Scientist: The target is a glycine N-acyltransferase-like protein, possibly just one domain of it: SSKLQLLESVLRKGLPETVLVCGAVMHINRGNPAQYEVVVDSWPEFKAVLTRPRKEVVKDNRDYYANLHAAFYREEDACRTLLENKDAVDWDKAFQLQGLQDGLYQAVKVMAEARSVHMEPYFYQAVLHPNAAMLCQN

The starting binder is a nanobody, numbered sequentially rather than by an antibody scheme: QVQLQESGGGLVQAGGSLRLSCKASGISLSRYLTTWYRQAPGKERELVALILPNGNTLTVDSVKGRFTISRDNVQNTVYLEMNNLKPEDTAVYYCNAMSGFRGEKYWGQGTQVTVSS

Structure prediction before any mutation:
């Protein structure tokens, strides 16, 4: 769409910190082969953005490899609000979250602890593992 | 101790080619986002190209089709192949390595590229 093409151009100006989200948006704008979607806190003046696969693509709630998210933010409050939004992130499913900003790691850590979700951190990503009871409910 | 060492700069005529290298010690570049930046006198440092740990790359529009970034995991080196060089490409080129969630950022000392008309 025209909004997604504009988003791509704005994200390119924020490189390198935007690279993970920008890469996902580039694929969305070029046929969307992985069936991804974008969530923003507001438009066009977004302060946080998330990419994720559509829920139809991730059929197994334990399949964090397929459930890959990427995030970028300009303001920490907007980042926290977006990650707390049930329509943006389903914390009852396993997922990966990629990002290049230290504040993203801290926000995700706090939220995972509050939800008893196990966070397994790596270099520019983390894997989030809900407990067995949460996975069975979905 | 982590070190990034750029090399391969020099003086070249317009239309020529150079290959820059960024060799790392103390870290494995296969686990880092590696970025080439450049800074011309009196201008802000600007991103030129980057390579992700998974091998995906991105180059900016001003050098698209002329510059290629690549990585050799055995040599622990990231390259910038620069073709069809123009006088406006004249700058000091810097290598940067970053990890996201670990908060690490490393810079090299830079290598001068001068393109004469």
């Amino acid at each position: 769409s025209s909004k997604l093409q504009l988003l791509e151009s704005v994200l390119r100006k924020g490189l390198p910190e935007t690279v993970l989200v920008c890469g996902a948006v580039m694929h969305i704008n070029r046929g969307n082969p992985a069936q991804y979607e974008v969530v923003v806190d507001s438009w066009p003046e977004f302060k946080a953005v998330l990419t994720r696969p559509r829920k139809e693509v991730v059929k197994d709630n334990r399949d964090y490899y397929a459930n890959l998210h990427a995030a970028f933010y300009r303001e920490e409050d907007a980042c926290r609000t977006l990650l707390e939004n049930k329509d943006a992130v389903d914390w009852d499913k396993a997922f990966q979250l990629q990002g290049l900003q230290d504040g993203l790691y801290q926000a995700v850590k706090v939220m995972a602890e509050a939800r008893s979700v196990h966070m397994e951190p790596y270099f520019y990503q983390a894997v989030l593992h809900p407990n067995a009871a949460m996975l069975c409910q979905n | 101790q982590v070190q990034l060492q750029e090399s391969g700069g020099g003086l070249v005529q317009a239309g020529g080619s150079l290959r820059l290298s960024c060799k790392a010690s103390g870290i494995s570049l296969s686990r880092y986002l590696t970025t080439w930046y450049r800074q011309a006198p009196g201008k802000e440092r600007e991103l030129v190209a980057l390579i992700l740990p998974n091998g995906n790359t991105l180059t900016v529009d001003s050098v698209k089709g002329r510059f290629t970034i690549s990585r050799d995991n055995v040599q622990n080196t990231v390259y910038l192949e620069m073709n069809n060089l123009k006088p406006e490409d004249t700058a000091v080129y810097y290598c940067n390595a970053m990890s996201g969630f670990r908060g690490e950022k490393y810079w090299g000392q830079g290598t001068q590229v001068t393109v004469s008309s």

Where does it sit?

Colleague: On a largely hydrophobic surface. Binder framework residue L47 and the CDR2 leucines cover target L15, P16, V19 and L20. CDR1 and CDR3 gather around target F123 and reach toward target L100 and Y105. Every structure and outcome here comes from computation, with no laboratory measurement behind it.

Scientist: Give me a verdict on binder mutation F101Y: tighter, looser or the same?

Colleague: About the same, as predicted. This CDR3 phenylalanine lies against target G99, L104, Y105, Q125 and A126. Tyrosine keeps Y105 but shifts toward target P121, Y122 and F123, preserving a backbone hydrogen bond with F123. Binder Y32 and R102 lose touch with that residue, so gains and losses may cancel. The start remains the working design.

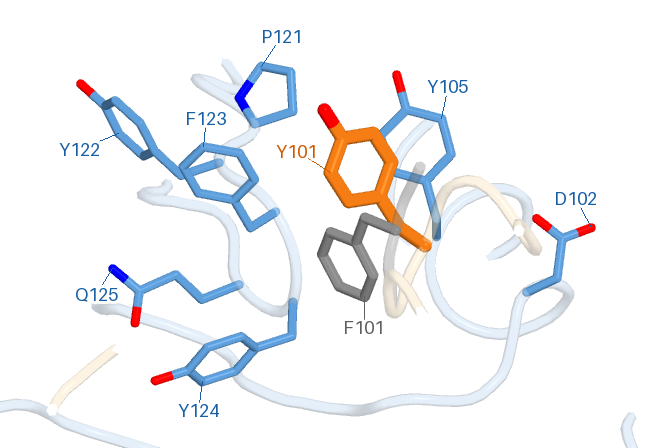
F101Y near target Y105, P121, Y122 and F123, with the old side chain gray, the new one orange and target residues blue. Here and below, any dashes link polar atoms that lie close in one sampled model; the description keeps to bonds found in a majority of the models.

Scientist: Does F101M make it a weaker binder?

Colleague: No, predicted binding is essentially unchanged. Methionine retains target L104, Y105, Q125 and the backbone bond, trading G99 and A126 for Y124. A flexible hydrophobic chain can apparently substitute for the ring. F101 stays.

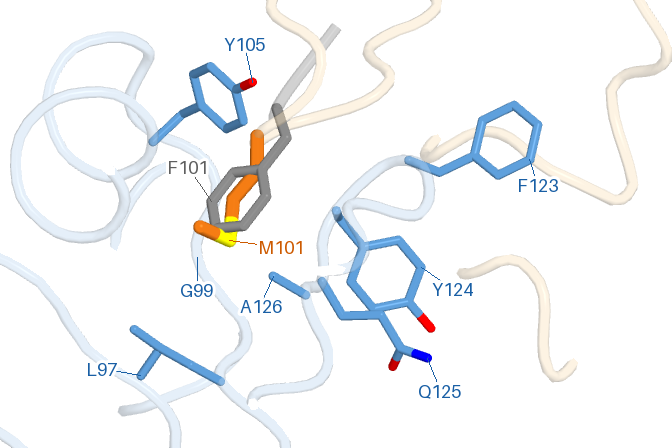
F101M among target Y105, F123, Y124 and Q125.

Scientist: Would you expect L52Y to loosen the hold?

Colleague: Yes, the modelled hold loosens. In CDR2, L52 rests against target L20. The variant cannot be placed reliably, so it is only an inference that tyrosine is too bulky here. Leucine stays.

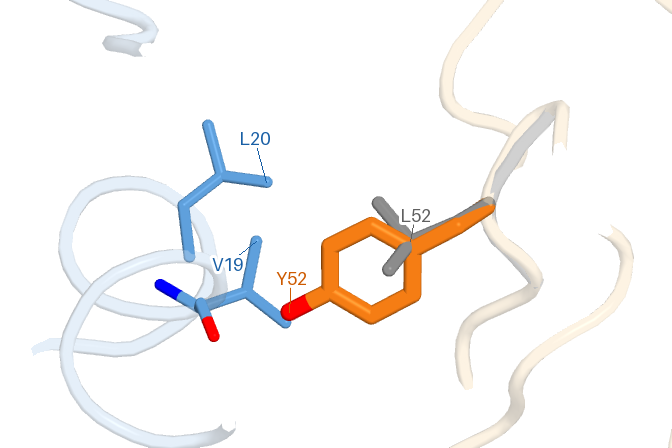
L52Y laid onto the earlier design's pose, beside target V19 and L20.

Scientist: Is binding diminished in the F101A variant?

Colleague: Yes, diminished in the prediction, and the binder's placement becomes uncertain. A methyl group presumably cannot cover the surface that phenylalanine reaches around target L104 and Y105. The mutation is dropped.

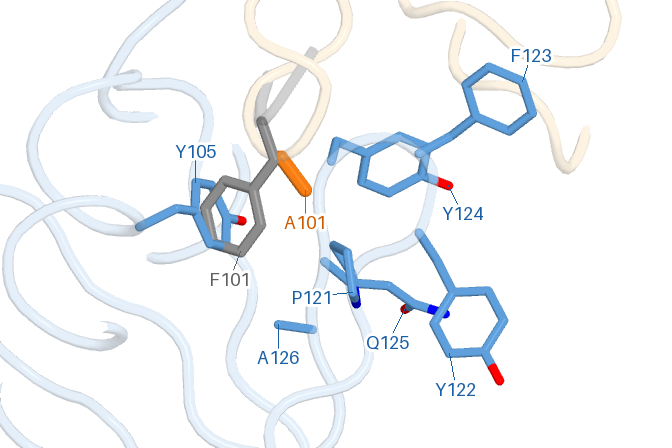
F101A near target Y105, F123 and Q125.

Scientist: Would M98R help or hurt?

Colleague: It is predicted to help. Methionine at this CDR3 position only grazes target P16 and L100. Arginine forms a salt bridge with target E17 and a hydrogen bond to the backbone of target L100, while its own backbone bonds to target Y124. Binder L52, F101 and R102 also gain target V19, M119 and Y122, respectively. The benefit could come from the polar bonds or the broader fit. M98R enters the working design.

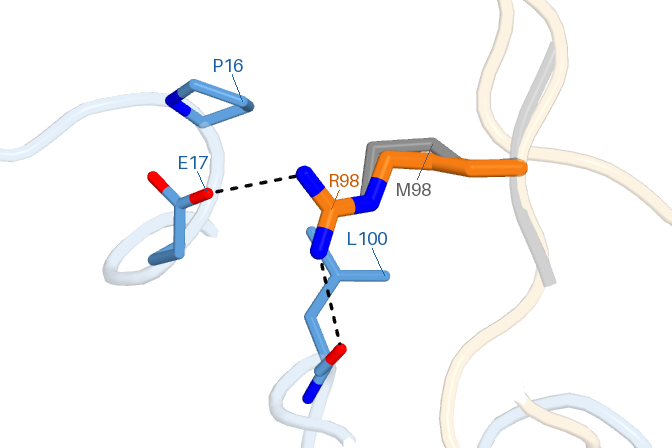
M98R beside target P16, E17 and L100.

Scientist: Your verdict on L50G: tighter, looser or the same?

Colleague: Looser, by the prediction. This CDR2 leucine covers target P16 and V19, whereas glycine makes no lasting contact. Binder L52 also loses target V19, and binder L58 slides from target L15 to V19. Removing the side chain probably hollows out the hydrophobic patch, and L50 stays.

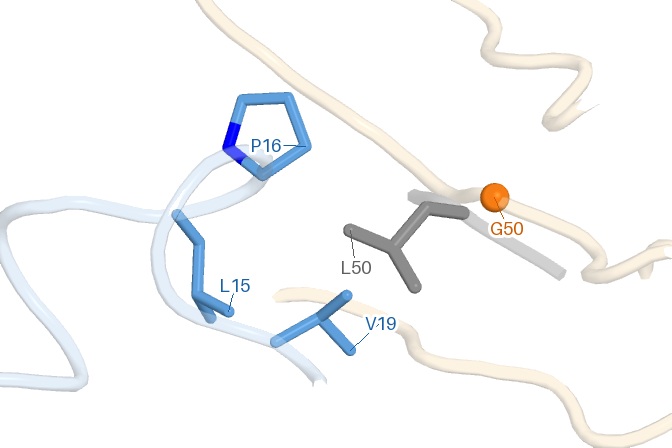
L50G facing target L15, P16 and V19.

Scientist: With R98 in place, does F101Y weaken the binder?

Colleague: No, it is predicted to strengthen it. The ring leaves target L97, G99, L104, Q125 and A126, picks up P121, and keeps Y105, M119 and the F123 backbone bond. Binder R98 loses its bond to target L100, binder R102 its contact with target Y122, and binder K105 a salt bridge to target D102. Those contacts don't explain the gain, but a previously neutral mutation can evidently matter in a new background. The working design becomes M98R/F101Y.

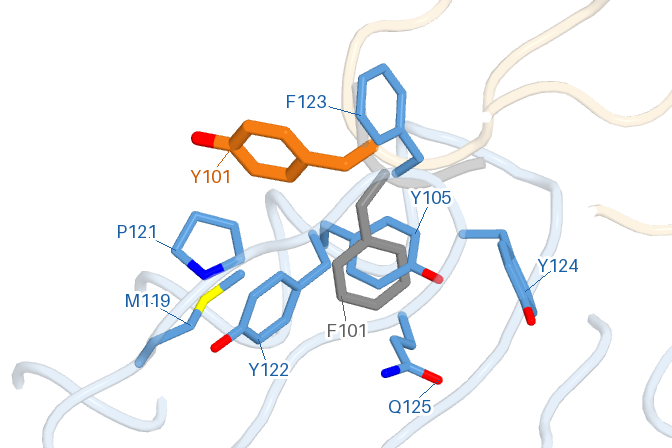
F101Y near target Y105, M119, P121 and F123.

Scientist: Should I expect S28T to loosen its hold?

Colleague: No, the computed hold is about the same. Neither side chain at this CDR1 position keeps contact with the target. Elsewhere, binder R98 settles against target E17 and binder G100 gains a backbone bond with target D102, without evident benefit. S28 stays.

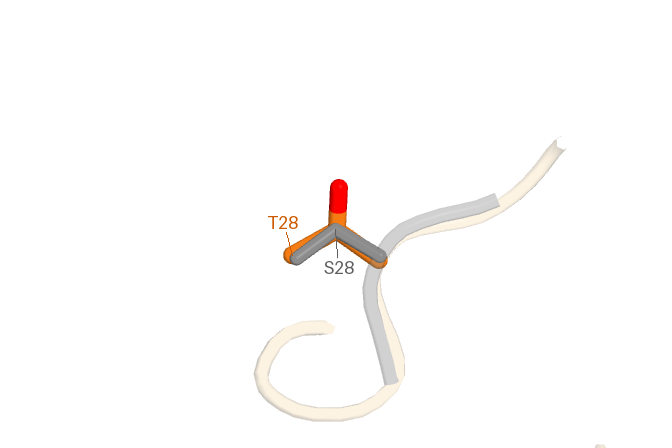
S28T, with no target residue close enough to be drawn.

Scientist: Is binding diminished with G100M?

Colleague: Yes, predicted binding falls sharply. This CDR3 glycine pairs its backbone with that of target F123. Methionine loses that bond while touching target L100 and Y124. Binder R98 gains contacts, and binder Y101 trades target M119 for F123. A side chain may prevent the close approach or backbone shape that glycine permits. G100 stays.

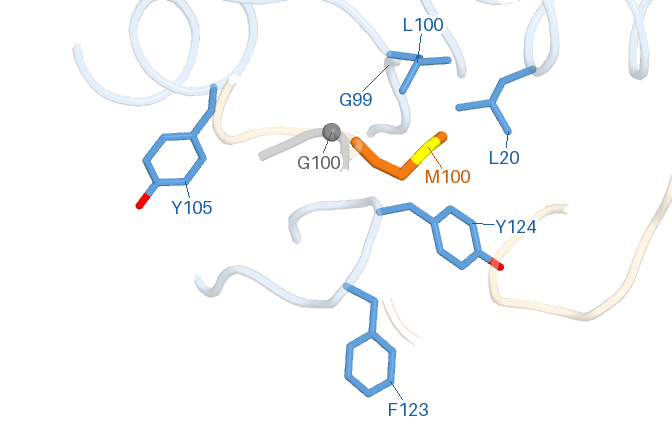
G100M among target L100, F123 and Y124.

Scientist: Would Y32I/Y101V help or hurt the interaction?

Colleague: The pair is predicted to hurt badly. In CDR1, Y32 leans on target F123, while isoleucine finds no stable partner. Valine at 101 keeps target Y105 and the backbone bond, but exchanges M119 and P121 for the stretch from Y122 to Q125. Losing either aromatic ring could be responsible, and this round cannot separate them. Both tyrosines stay.

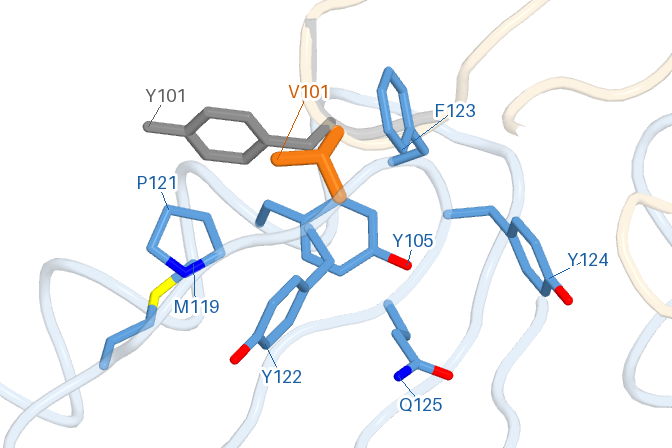
Y101V near target Y105, M119, P121 and F123.

Scientist: And G100T: tighter, looser or the same?

Colleague: Much looser in the prediction. Threonine touches target L100 and Y124 and bonds to the Y124 backbone, but glycine's bond to target F123 disappears again. Binder Y32 also loses F123. Two chemically different side chains now share that missing bond, suggesting that backbone pairing matters more than added packing. Glycine is kept.

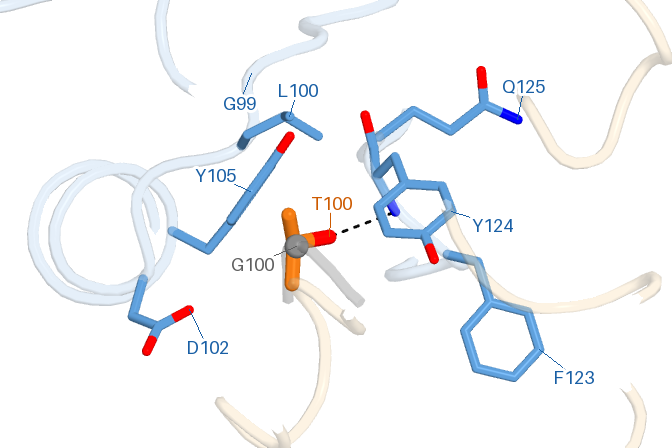
G100T among target L100, D102, F123 and Y124.

Scientist: Does Y101F/G103N make a weaker binder?

Colleague: Yes, weaker as modelled. Phenylalanine leaves target P121 and returns toward G99, L104, Q125 and A126, keeping the backbone bond. Further along CDR3, asparagine rests on target D102, which glycine hardly reaches. The result agrees with the earlier preference for tyrosine alongside R98, but G103N may contribute. Neither is adopted.

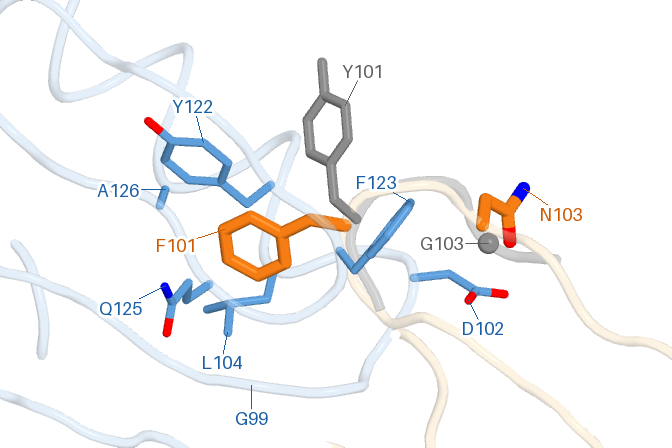
Y101F/G103N near target G99, D102, L104 and F123.

Scientist: Would you expect L33K to loosen the hold?

Colleague: Yes, the predicted hold loosens greatly. This CDR1 leucine meets target L100, and with lysine no dependable arrangement emerges. Burying a charge against a hydrophobic side chain is a plausible cost. L33 stays.

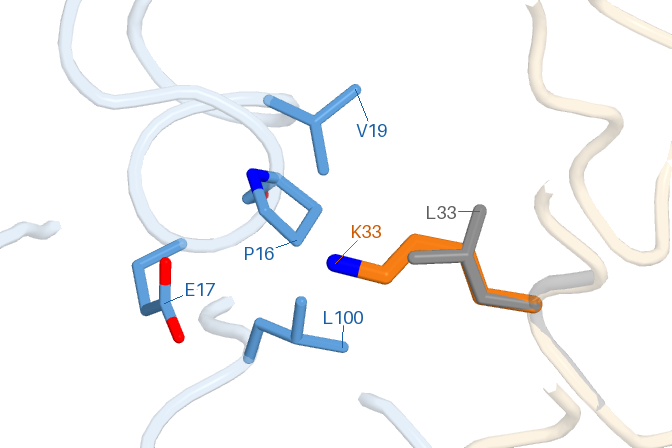
L33K laid onto the earlier design's pose, near target P16, E17, V19 and L100.

Scientist: Is binding diminished in the R31H/S99A variant?

Colleague: No, predicted binding is enhanced. Histidine in CDR1 keeps arginine's contact with target F123, and alanine in CDR3 sits against that ring, which serine only brushes. Binder Y101 trades target M119 for F123, and the backbones of binder G100 and R102 bond to target D102. A snugger fit around F123 may be the reason, though neither mutation can be credited alone. Both join the working design.

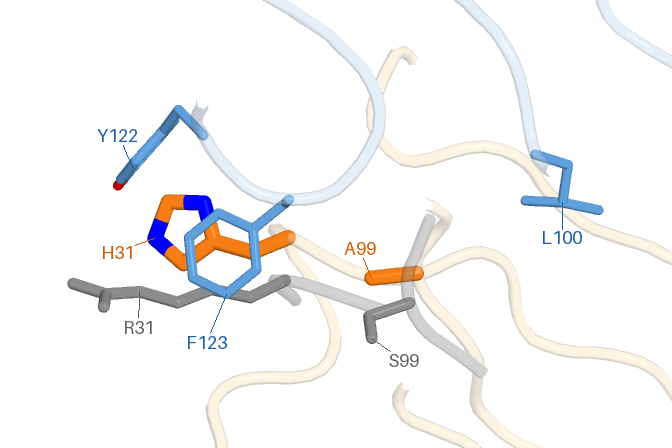
R31H/S99A beside target L100, Y122 and F123.

Scientist: Would R98E help or hurt?

Colleague: Neither, really, according to the prediction. Glutamate gives up the salt bridge to target E17 and the bond to target L100, and only skims P16 and L100. The contacts don't explain why reversing the charge is tolerated, but the salt bridge appears dispensable in this background. R98 stays.

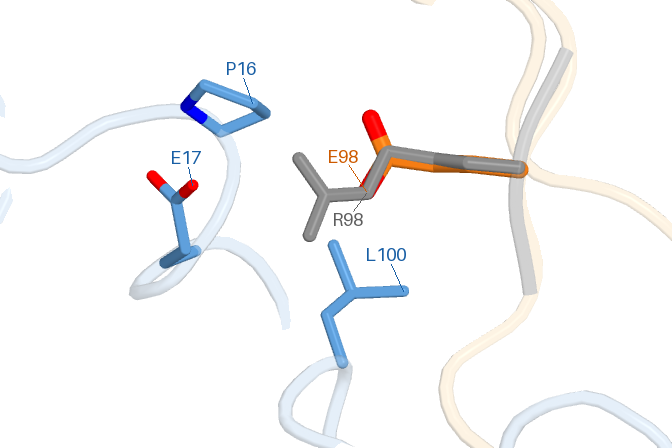
R98E beside target P16, E17 and L100.

Scientist: What is the verdict on L52F: tighter, looser or the same?

Colleague: Far looser, as computed. Phenylalanine meets target V19 and L20 just as leucine does, so the contacts give no explanation. Since tyrosine also fares worse, this spot may suit a branched aliphatic chain better than a ring. Leucine stays.

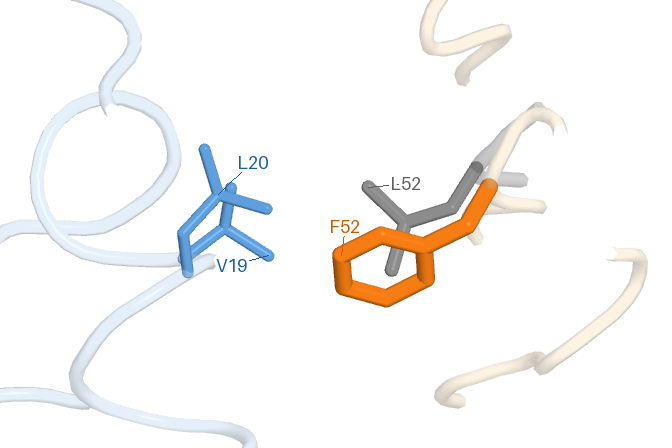
L52F against target V19 and L20.

Scientist: Which design comes out best overall?

Colleague: R31H/M98R/S99A/F101Y, which is predicted to bind far better than the start and has a confidently modelled interface. Its sequence is: QVQLQESGGGLVQAGGSLRLSCKASGISLSHYLTTWYRQAPGKERELVALILPNGNTLTVDSVKGRFTISRDNVQNTVYLEMNNLKPEDTAVYYCNARAGYRGEKYWGQGTQVTVSS

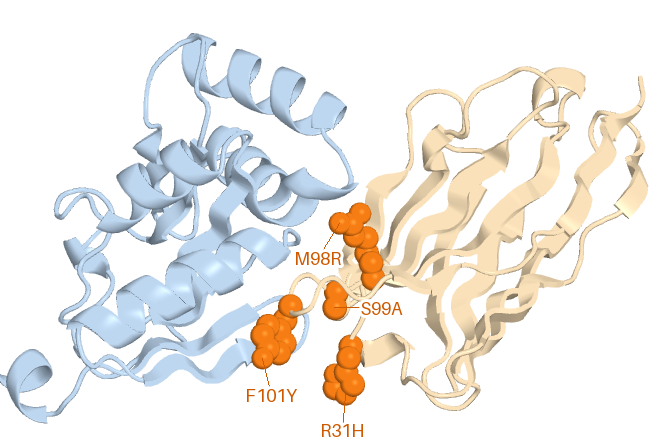
The whole final complex, with the target pale blue, the binder pale orange and the side chains changed by R31H/M98R/S99A/F101Y as orange spheres.

Scientist: So what does this target want from a binder?

Colleague: The predictions favor aliphatic cover for its hydrophobic patches: binder L47, L50, L52 and L58 over target L15, P16, V19 and L20, and binder L33 on target L100. They favor surrounding target F123 with binder H31, Y32, a small A99 and Y101, while the CDR3 backbone bonds to target F123 and D102. Binder position 100 does best as glycine, and 101 with a large side chain, preferably tyrosine once R98 is present. Arginine beats methionine at 98, though its positive charge does not appear essential.

They disfavor rings at binder position 52, lysine at 33, glycine at 50, alanine at 101, and replacing both tyrosines at 32 and 101 with smaller branched residues. They also argue against a side chain at 100, where extra packing comes at the price of a backbone hydrogen bond.